The target was a cupin from Streptomyces, or possibly one domain of it.

Target sequence: MSPLTPTPDHALWHRTPALSDCLTQPHIAAAFDRDALVRELEADGIEGVLHEPADRSRVVLGLHNPSMTESRVNLHALLPEHADCTWHFLSGSMRTSEAADGLHLHLAASDTVWLTTTT

Starting minibinder: SDEEEEAMFDAFLDLQDYIMQNFGEEAEVSQEEQSRAGARLHEELARLRREGAGPEAMREAFRRFIREVGLERYREELERAFEEYLRELERIAQ

A model of the two together, with the target as the first chain:
């Protein structure tokens, strides 16, 4: 299987210009170090990537809605191991709602958001 | 210390979440541009603190941020939130 042969759309949303400004913050940059782990995620038609630094102290989550319609994802269901963390926005729209089953993030058509945690 | 710097960054992220959640659609620039301006503000605030600048220099940096993103009409409410952030920084430094 080829190592990394991303589709153009997938590759493009991973490298948004807004995130590059946040990489000057050492606590964010650590999640992108060579020894950090990268997990690809998918839920409810939303594409995701989780960057975990080696010490797992502060993760960075990217989410992209490839659909032409608004989508919603339950962050607590997507990442139950981080359900007790507070999520902060690094880039994108701050559109959330609370429900009995967790915190829901709303993504407009083709939107990309980047988030980080506080523990 | 590294722990203090991390806690101060977390305090800034709380302020940024509040601003973007409550005023992000009211700003005169895109939410992506607001995020970039916020990252630059944090770097400036961290620099001012390390240089030993007083809280008035930090307030001035925040006023420039308010102007940059076009939220002047909400200045009083935003400044109240910023004062809460400054109090949290003092707590962390103890």
């Amino acid at each position: 299987m080829s190592p990394l042969t991303p589709t153009p759309d997938h590759a493009l949303w991973h490298r948004t210009p807004a995130l590059s400004d946040c990489l000057t913050q050492p606590h964010i940059a650590a999640a992108f170090d060579r020894d950090a782990l990268v997990r690809e995620l998918e839920a409810d038609g939303i594409e995701g990537v989780l960057h975990e630094p080696a010490d797992r102290s502060r993760v960075v989550l990217g989410l992209h809605n490839p659909s032409m319609t608004e989508s919603r994802v339950n962050l607590h269901a997507l990442l139950p191991e981080h359900a007790d963390c507070t999520w902060h926005f690094l880039s994108g729209s701050m559109r959330t709602s609370e429900a009995a089953d967790g915190l829901h993030l709303h993504l407009a058509a083709s939107d990309t958001v980047w988030l980080t945690t506080t523990t | 210390s590294d722990e203090e710097e991390e806690a101060m960054f977390d305090a800034f992220l709380d302020l940024q979440d509040y601003i973007m959640q409550n005023f992000g659609e009211e700003a005169e620039v895109s939410q992506e541009e607001q995020s970039r301006a916020g990252a630059r503000l944090h770097e400036e605030l961290a620099r001012l603190r390390r240089e030993g600048a007083g809280p008035e220099a930090m307030r001035e940096a925040f006023r420039r941020f308010i102007r940059e993103v076009g939220l002047e009409r909400y200045r009083e409410e935003l400044e109240r939130a910023f004062e809460e952030y400054l109090r949290e920084l003092e707590r962390i430094a103890q």

All structures here came from modelling, and every effect on binding was predicted by evaluating those models rather than measured.

The first design was F9S+E32L. The binder's Phe9, in helix 1, had rested against Gln25, His27, Ile28 and Arg58 of the target, while Glu32 in helix 2 only grazed target Pro17 and Ala18. The modelled interface deteriorated, and no reliable binding pose emerged. Losing the aromatic ring seemed the likelier cause, although the two replacements were not separated.

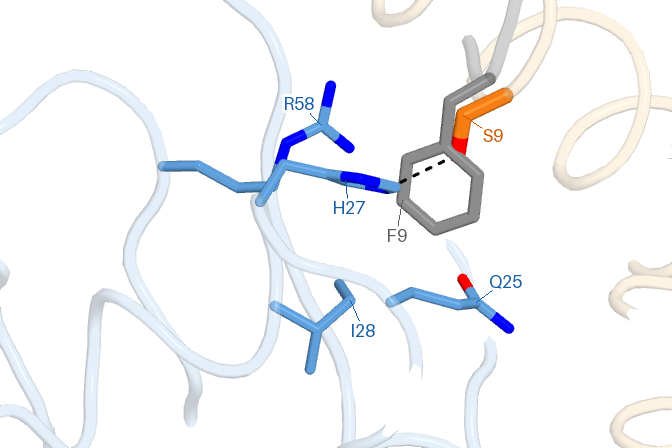
F9S beside target Gln25, His27, Ile28 and Arg58, with the old side chain gray, the new one orange and the target's residues blue. These views use one predicted model apiece and draw its polar contacts as dashes; the description keeps to bonds found in a majority of the models.

D10E+D17P changed two aspartates on helix 1. Asp10 had formed a salt bridge with target Arg58 and touched Thr118. Asp17 had hydrogen-bonded to target His88 and the Phe89 backbone, and lay against Met94. The modelled interface deteriorated sharply, leaving the binder without a dependable placement. Proline cannot supply those hydrogen bonds and tends to disrupt helices, but the longer acid at position 10 may also have contributed.

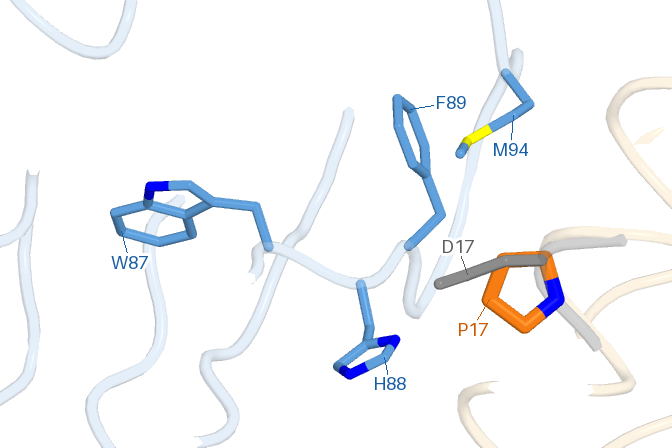
D17P, overlaid on the baseline pose, near target His88, Phe89 and Met94.

D10H changed only the aspartate paired with target Arg58. A large deterioration followed, and the pose was uncertain. Histidine carries no negative charge, so the lost salt bridge was a plausible explanation.

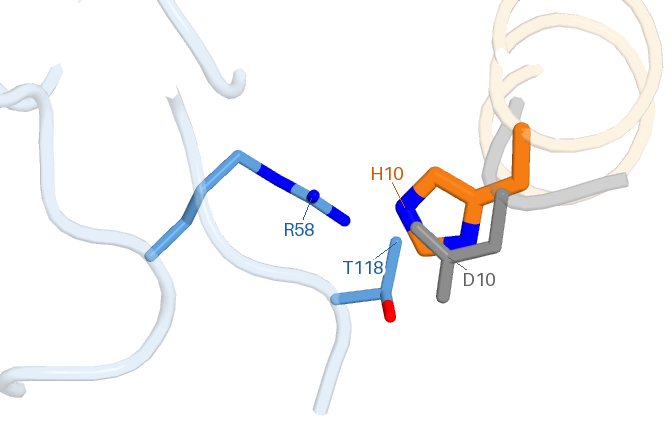
D10H with target Arg58 and Thr118.

In D10T+D17I, the acids facing target Arg58 and His88 both became beta-branched residues. The modelled interface was much poorer, with no trustworthy pose. Neither newcomer offered a carboxylate, and both suit helices rather poorly, so either could have been responsible.

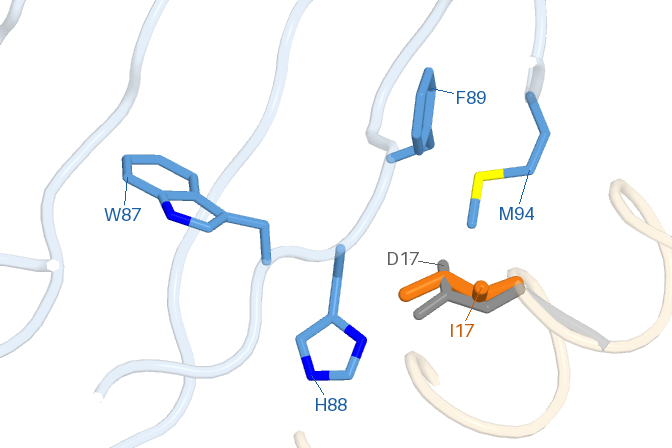
D17I, overlaid on the baseline pose, beside target His88, Phe89 and Met94.

L13E+E32Q replaced the binder's Leu13, which lay against target His88, along with the lightly engaged Glu32. Again the modelled interface deteriorated severely and the docking was unresolved. Putting a charge at a nonpolar contact, between Asp10 and Asp17 on the same helix face, was probably the more disruptive change.

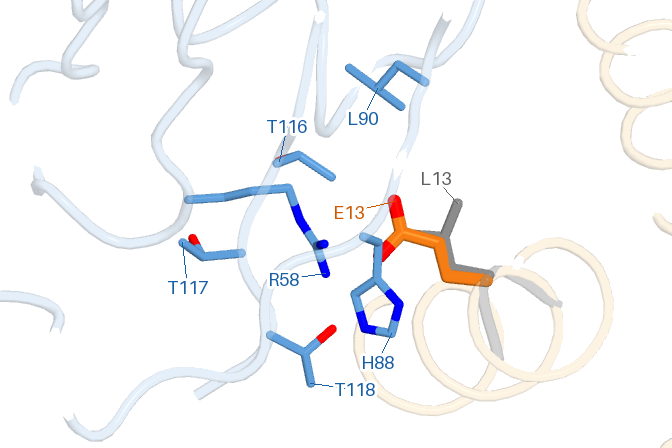
L13E, overlaid on the baseline pose, among target Arg58, His88, Leu90 and Thr118.

D10L+R40Y altered the partner of target Arg58 and the binder's Arg40, which had just brushed target Asp21 from helix 2. The modelled interface deteriorated, and no convincing pose was found. Leucine could not maintain the salt bridge, though the tyrosine's share in the result was unknown.

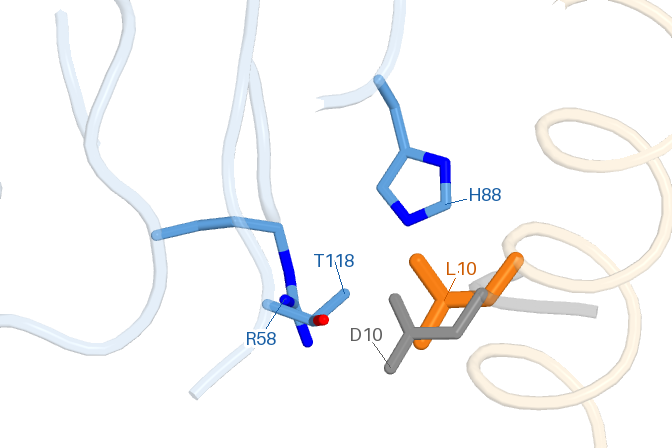
D10L near target Arg58, His88 and Thr118.

D2S+E6Q removed two charges at the start of helix 1. Asp2 had hardly reached target His27, whereas Glu6 leaned on it and made its own salt bridge to Arg58. The modelled interface held steady. Ser2 remained marginal, and Gln6 kept the His27 contact without the salt bridge, suggesting that this outer ion pair was dispensable. The starting design stayed the baseline.

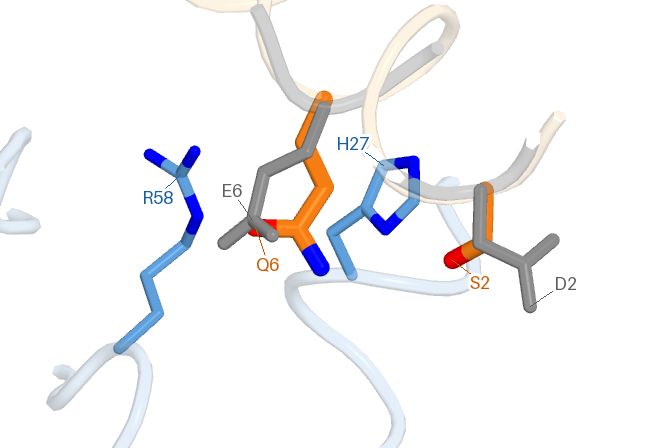
E6Q and D2S with target His27 and Arg58.

F9W enlarged the ring that sat among target Gln25, His27, Ile28 and Arg58. This made the modelled interface deteriorate. Tryptophan retained those neighbours and also reached Leu90, so the contacts alone did not explain the decline. The larger ring may have fitted less comfortably.

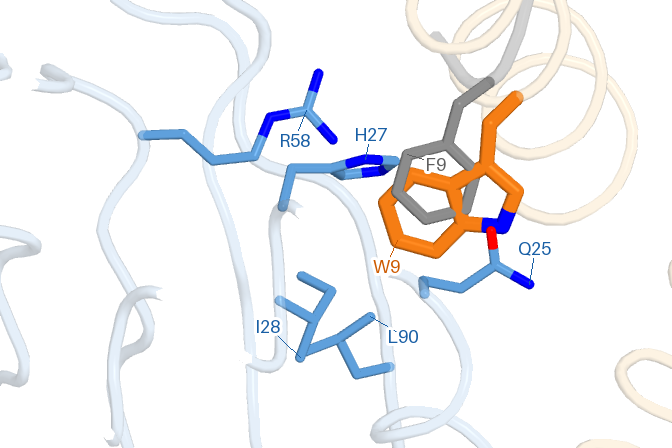
F9W among target Gln25, His27, Ile28, Arg58 and Leu90.

F9I+D10Y replaced the same phenylalanine and the adjacent aspartate, both of which had engaged target Arg58. The deterioration was large, and the binder could not be placed with confidence. Ring packing and charge pairing were removed together, so neither could be singled out.

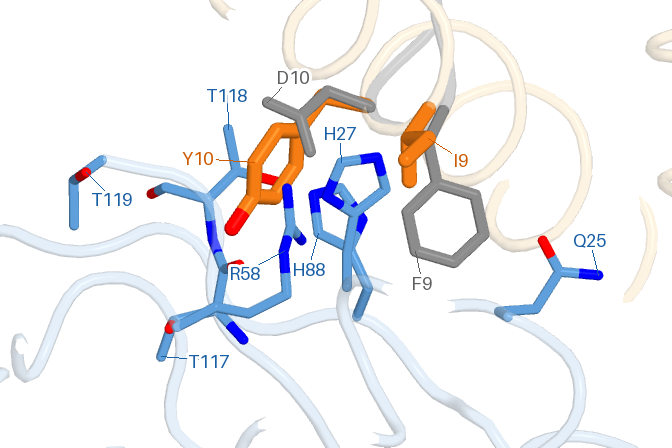
F9I+D10Y, overlaid on the baseline pose, near target Gln25, His27, Arg58 and Thr118.

D17L changed only the aspartate that bonded to target His88 and the Phe89 backbone. The modelled interface deteriorated greatly, without a credible pose. Leucine is comfortable in helices, so the result pointed to a need for polar bonding at this edge of the target's strand.

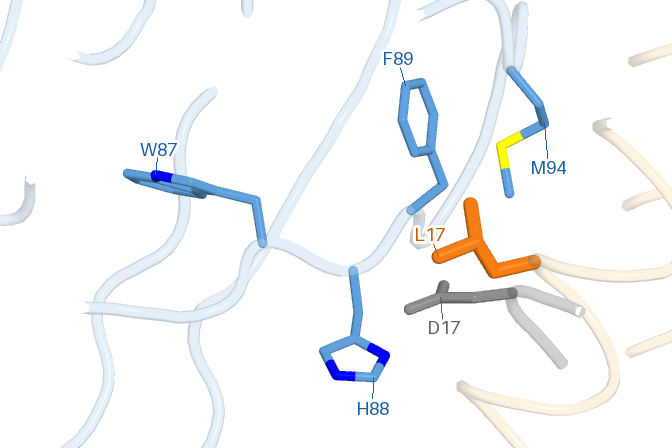
D17L beside target Trp87, His88, Phe89 and Met94.

D14T+H42Q involved one residue on each contacting helix. Asp14 had skimmed target His88, and His42 had touched and hydrogen-bonded to target Gln25. The modelled interface improved, and this design became the baseline. Thr14 stayed peripheral and Gln42 preserved the Gln25 interactions, so the contacts offered no clear reason. A flexible amide at 42 or less crowded negative charge on helix 1 might have helped.

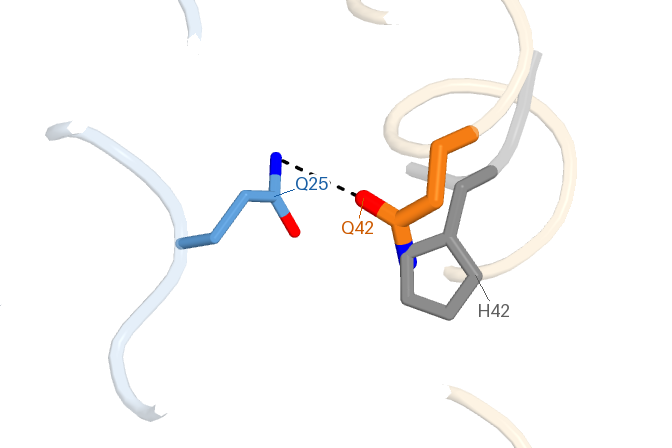
H42Q with target Gln25.

F9V shrank the ring, which in the new baseline contacted target Gln25, Ile28 and Arg58. The modelled interface deteriorated substantially. Valine scarcely reached Gln25, His27 and Arg58, and it lost Ile28. On helix 2, the hydrogen bond from Ser35 to the target's Gly92 backbone and the contact of Arg36 with target Pro17 also disappeared. A side chain too short for this site seemed to unsettle the wider interface.

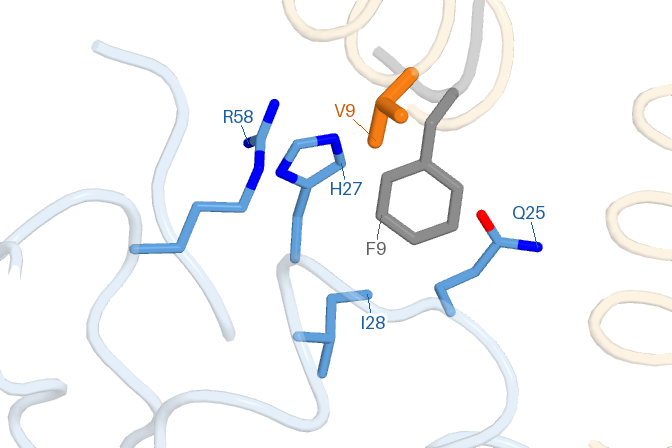
F9V with target Gln25, His27, Ile28 and Arg58.

E6S+Q21R changed opposite ends of helix 1, where Glu6 met target His27 and Arg58, and Gln21 touched target Met94. There was no appreciable change in the modelled interface. Ser6 gave up His27 and traded the salt bridge for a hydrogen bond to Arg58, while Arg21 kept Met94 and bonded to Thr96. These exchanges may have balanced out, and the design was not kept.

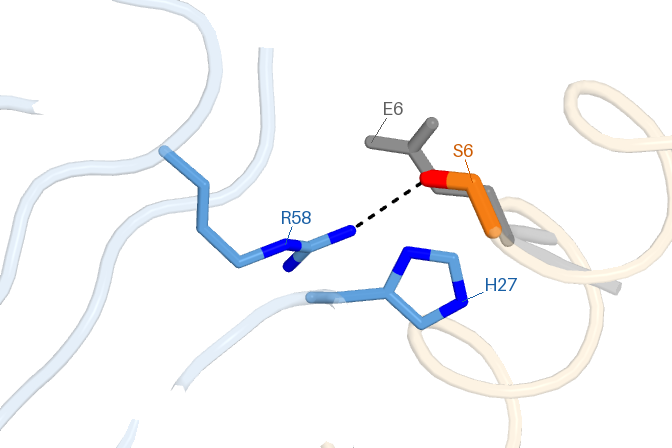
E6S near target His27 and Arg58.

F9L put an aliphatic side chain in place of the ring lying against target Gln25, Ile28 and Arg58. The modelled interface was essentially unchanged, so Phe9 stayed. Leucine retained only the Ile28 contact. Since valine had lost that contact, reaching this hydrophobic residue with a well-fitting shape may have mattered more than aromaticity.

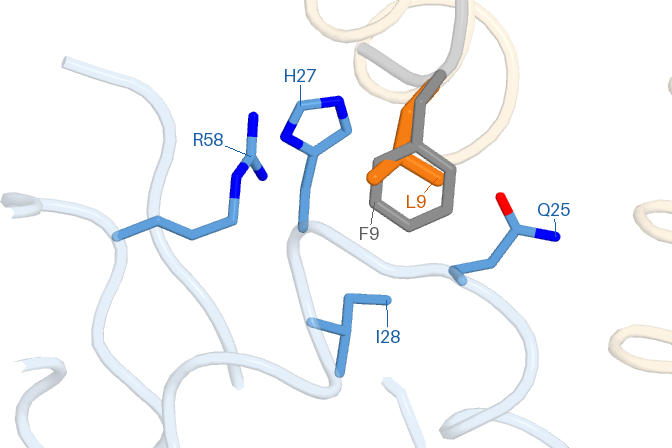
F9L beside target Gln25, His27, Ile28 and Arg58.

R36K+A39V altered helix 2. Arg36 had covered target Pro17 and Ala18 and formed a salt bridge with Asp21, which the binder's Ala39 also touched. The modelled interface came out about level, and the baseline stood. Lys36 made only glancing contacts, whereas Val39 extended to Cys22 and Gln25, and the binder's Ser35 lost its hold on target Ser91 and Gly92. The extra packing possibly offset the losses.

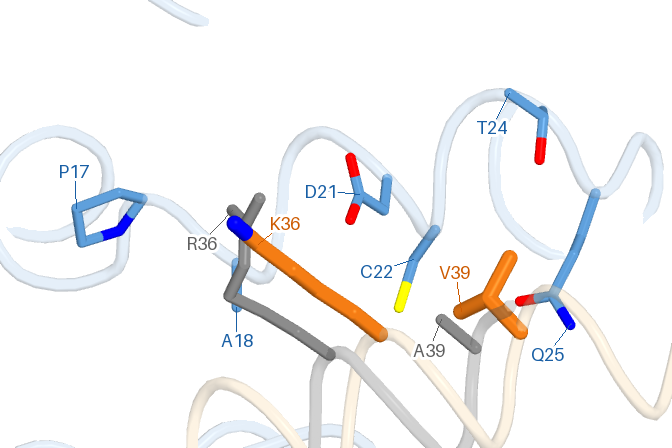
R36K+A39V with target Pro17, Ala18, Asp21, Cys22 and Gln25.

D17P+R36W replaced the aspartate bonded to target His88 and Phe89 and the arginine paired with target Asp21. The modelled interface deteriorated heavily, and no pose could be trusted. This agreed with the earlier losses of Asp17, although proline's backbone strain and tryptophan's bulk could both have added to it.

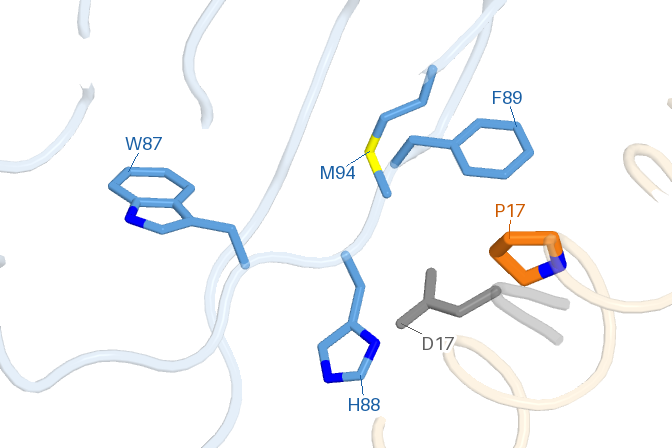
D17P near target Trp87, His88, Phe89 and Met94.

F9H offered a smaller, polar ring where phenylalanine met target Gln25, Ile28 and Arg58. The result was a steep deterioration and an undetermined pose. Given that leucine had been tolerated, the site apparently needed nonpolar character more than a ring.

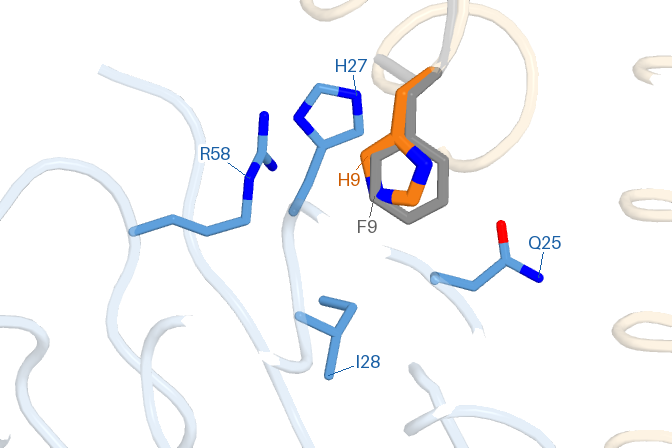
F9H, overlaid on the baseline pose, among target Gln25, His27, Ile28 and Arg58.

E5D+E43Q changed two loosely engaged glutamates. In the baseline, Glu5 only grazed target His27, and Glu43 did the same to Thr24 and Gln25. The modelled interface improved, making this the new baseline. Asp5 remained at the fringe, but Gln43 hydrogen-bonded to target Thr24 and the Asp21 backbone, while the binder's Ser35 lost contact with Ser91. An amide can donate to a backbone carbonyl as a carboxylate cannot, which made Gln43 the likelier contributor, though it was not tested alone.

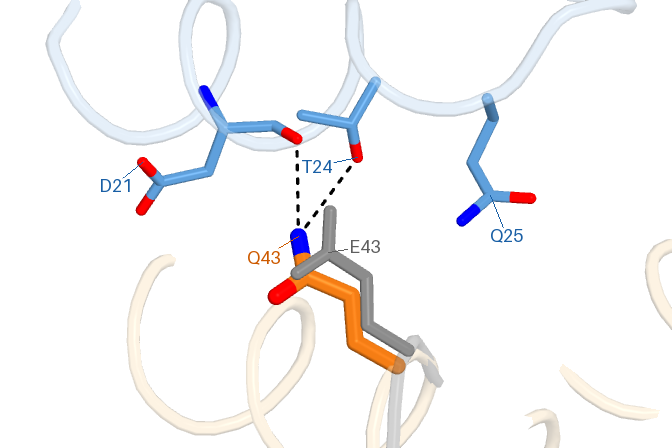
E43Q with target Asp21, Thr24 and Gln25.

S35F placed a large side chain on helix 2, where serine had been touching only target Phe89. The modelled interface improved, and the replacement was kept. Phe35 spread across target Phe89, Leu90, Ser91 and Met94. The binder also gained hydrogen bonds from Gln31 to the Met94 backbone and from Glu32 to Ser91, plus contact between Ala39 and Asp21. In exchange, its Gln16 and Asp17 lost their bonds to the Phe89 backbone, and Glu32 left Pro17. Covering a largely hydrophobic patch probably outweighed those losses.

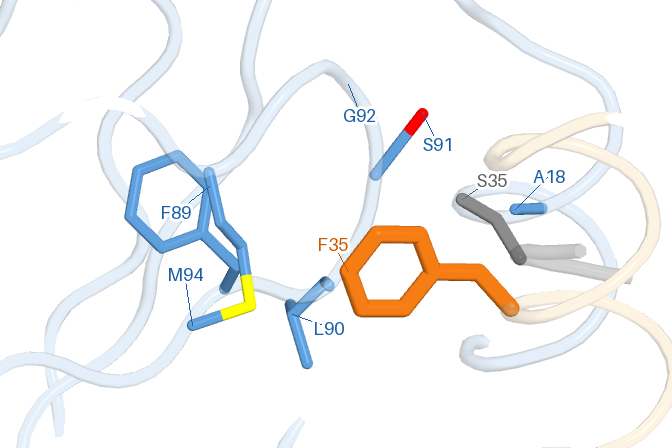
S35F against target Phe89, Leu90, Ser91 and Met94.

The best design overall therefore carried E5D+D14T+S35F+H42Q+E43Q. Its modelled interface was confidently placed and greatly improved over the start.

Final sequence: SDEEDEAMFDAFLTLQDYIMQNFGEEAEVSQEEQFRAGARLQQELARLRREGAGPEAMREAFRRFIREVGLERYREELERAFEEYLRELERIAQ

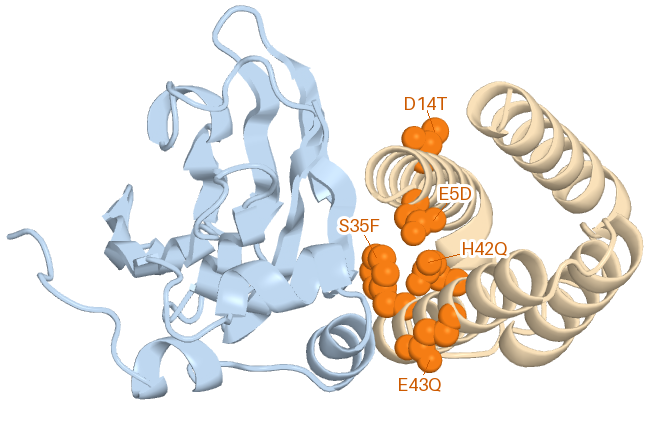
The whole final complex, with the target pale blue, the binder pale orange and the side chains that differ from the start as orange spheres.

For this target, the predictions favored a helix 1 with phenylalanine or leucine at position 9 to reach target Ile28, aspartate at 10 for Arg58, and aspartate at 17 for His88. Leu13 against His88 also looked worth keeping, though it was changed only in a pair. On helix 2 they favored phenylalanine at 35 over the target's Phe89, Leu90 and Met94 and, on evidence from paired replacements, glutamines at 42 and 43 for hydrogen bonds to Gln25, Thr24 and the Asp21 backbone. Binder positions 2, 6 and 21 appeared forgiving. The predictions argued against short, polar or oversized side chains at 9, against giving up either aspartate at 10 or 17, and more tentatively against a charge at 13 or a proline within helix 1.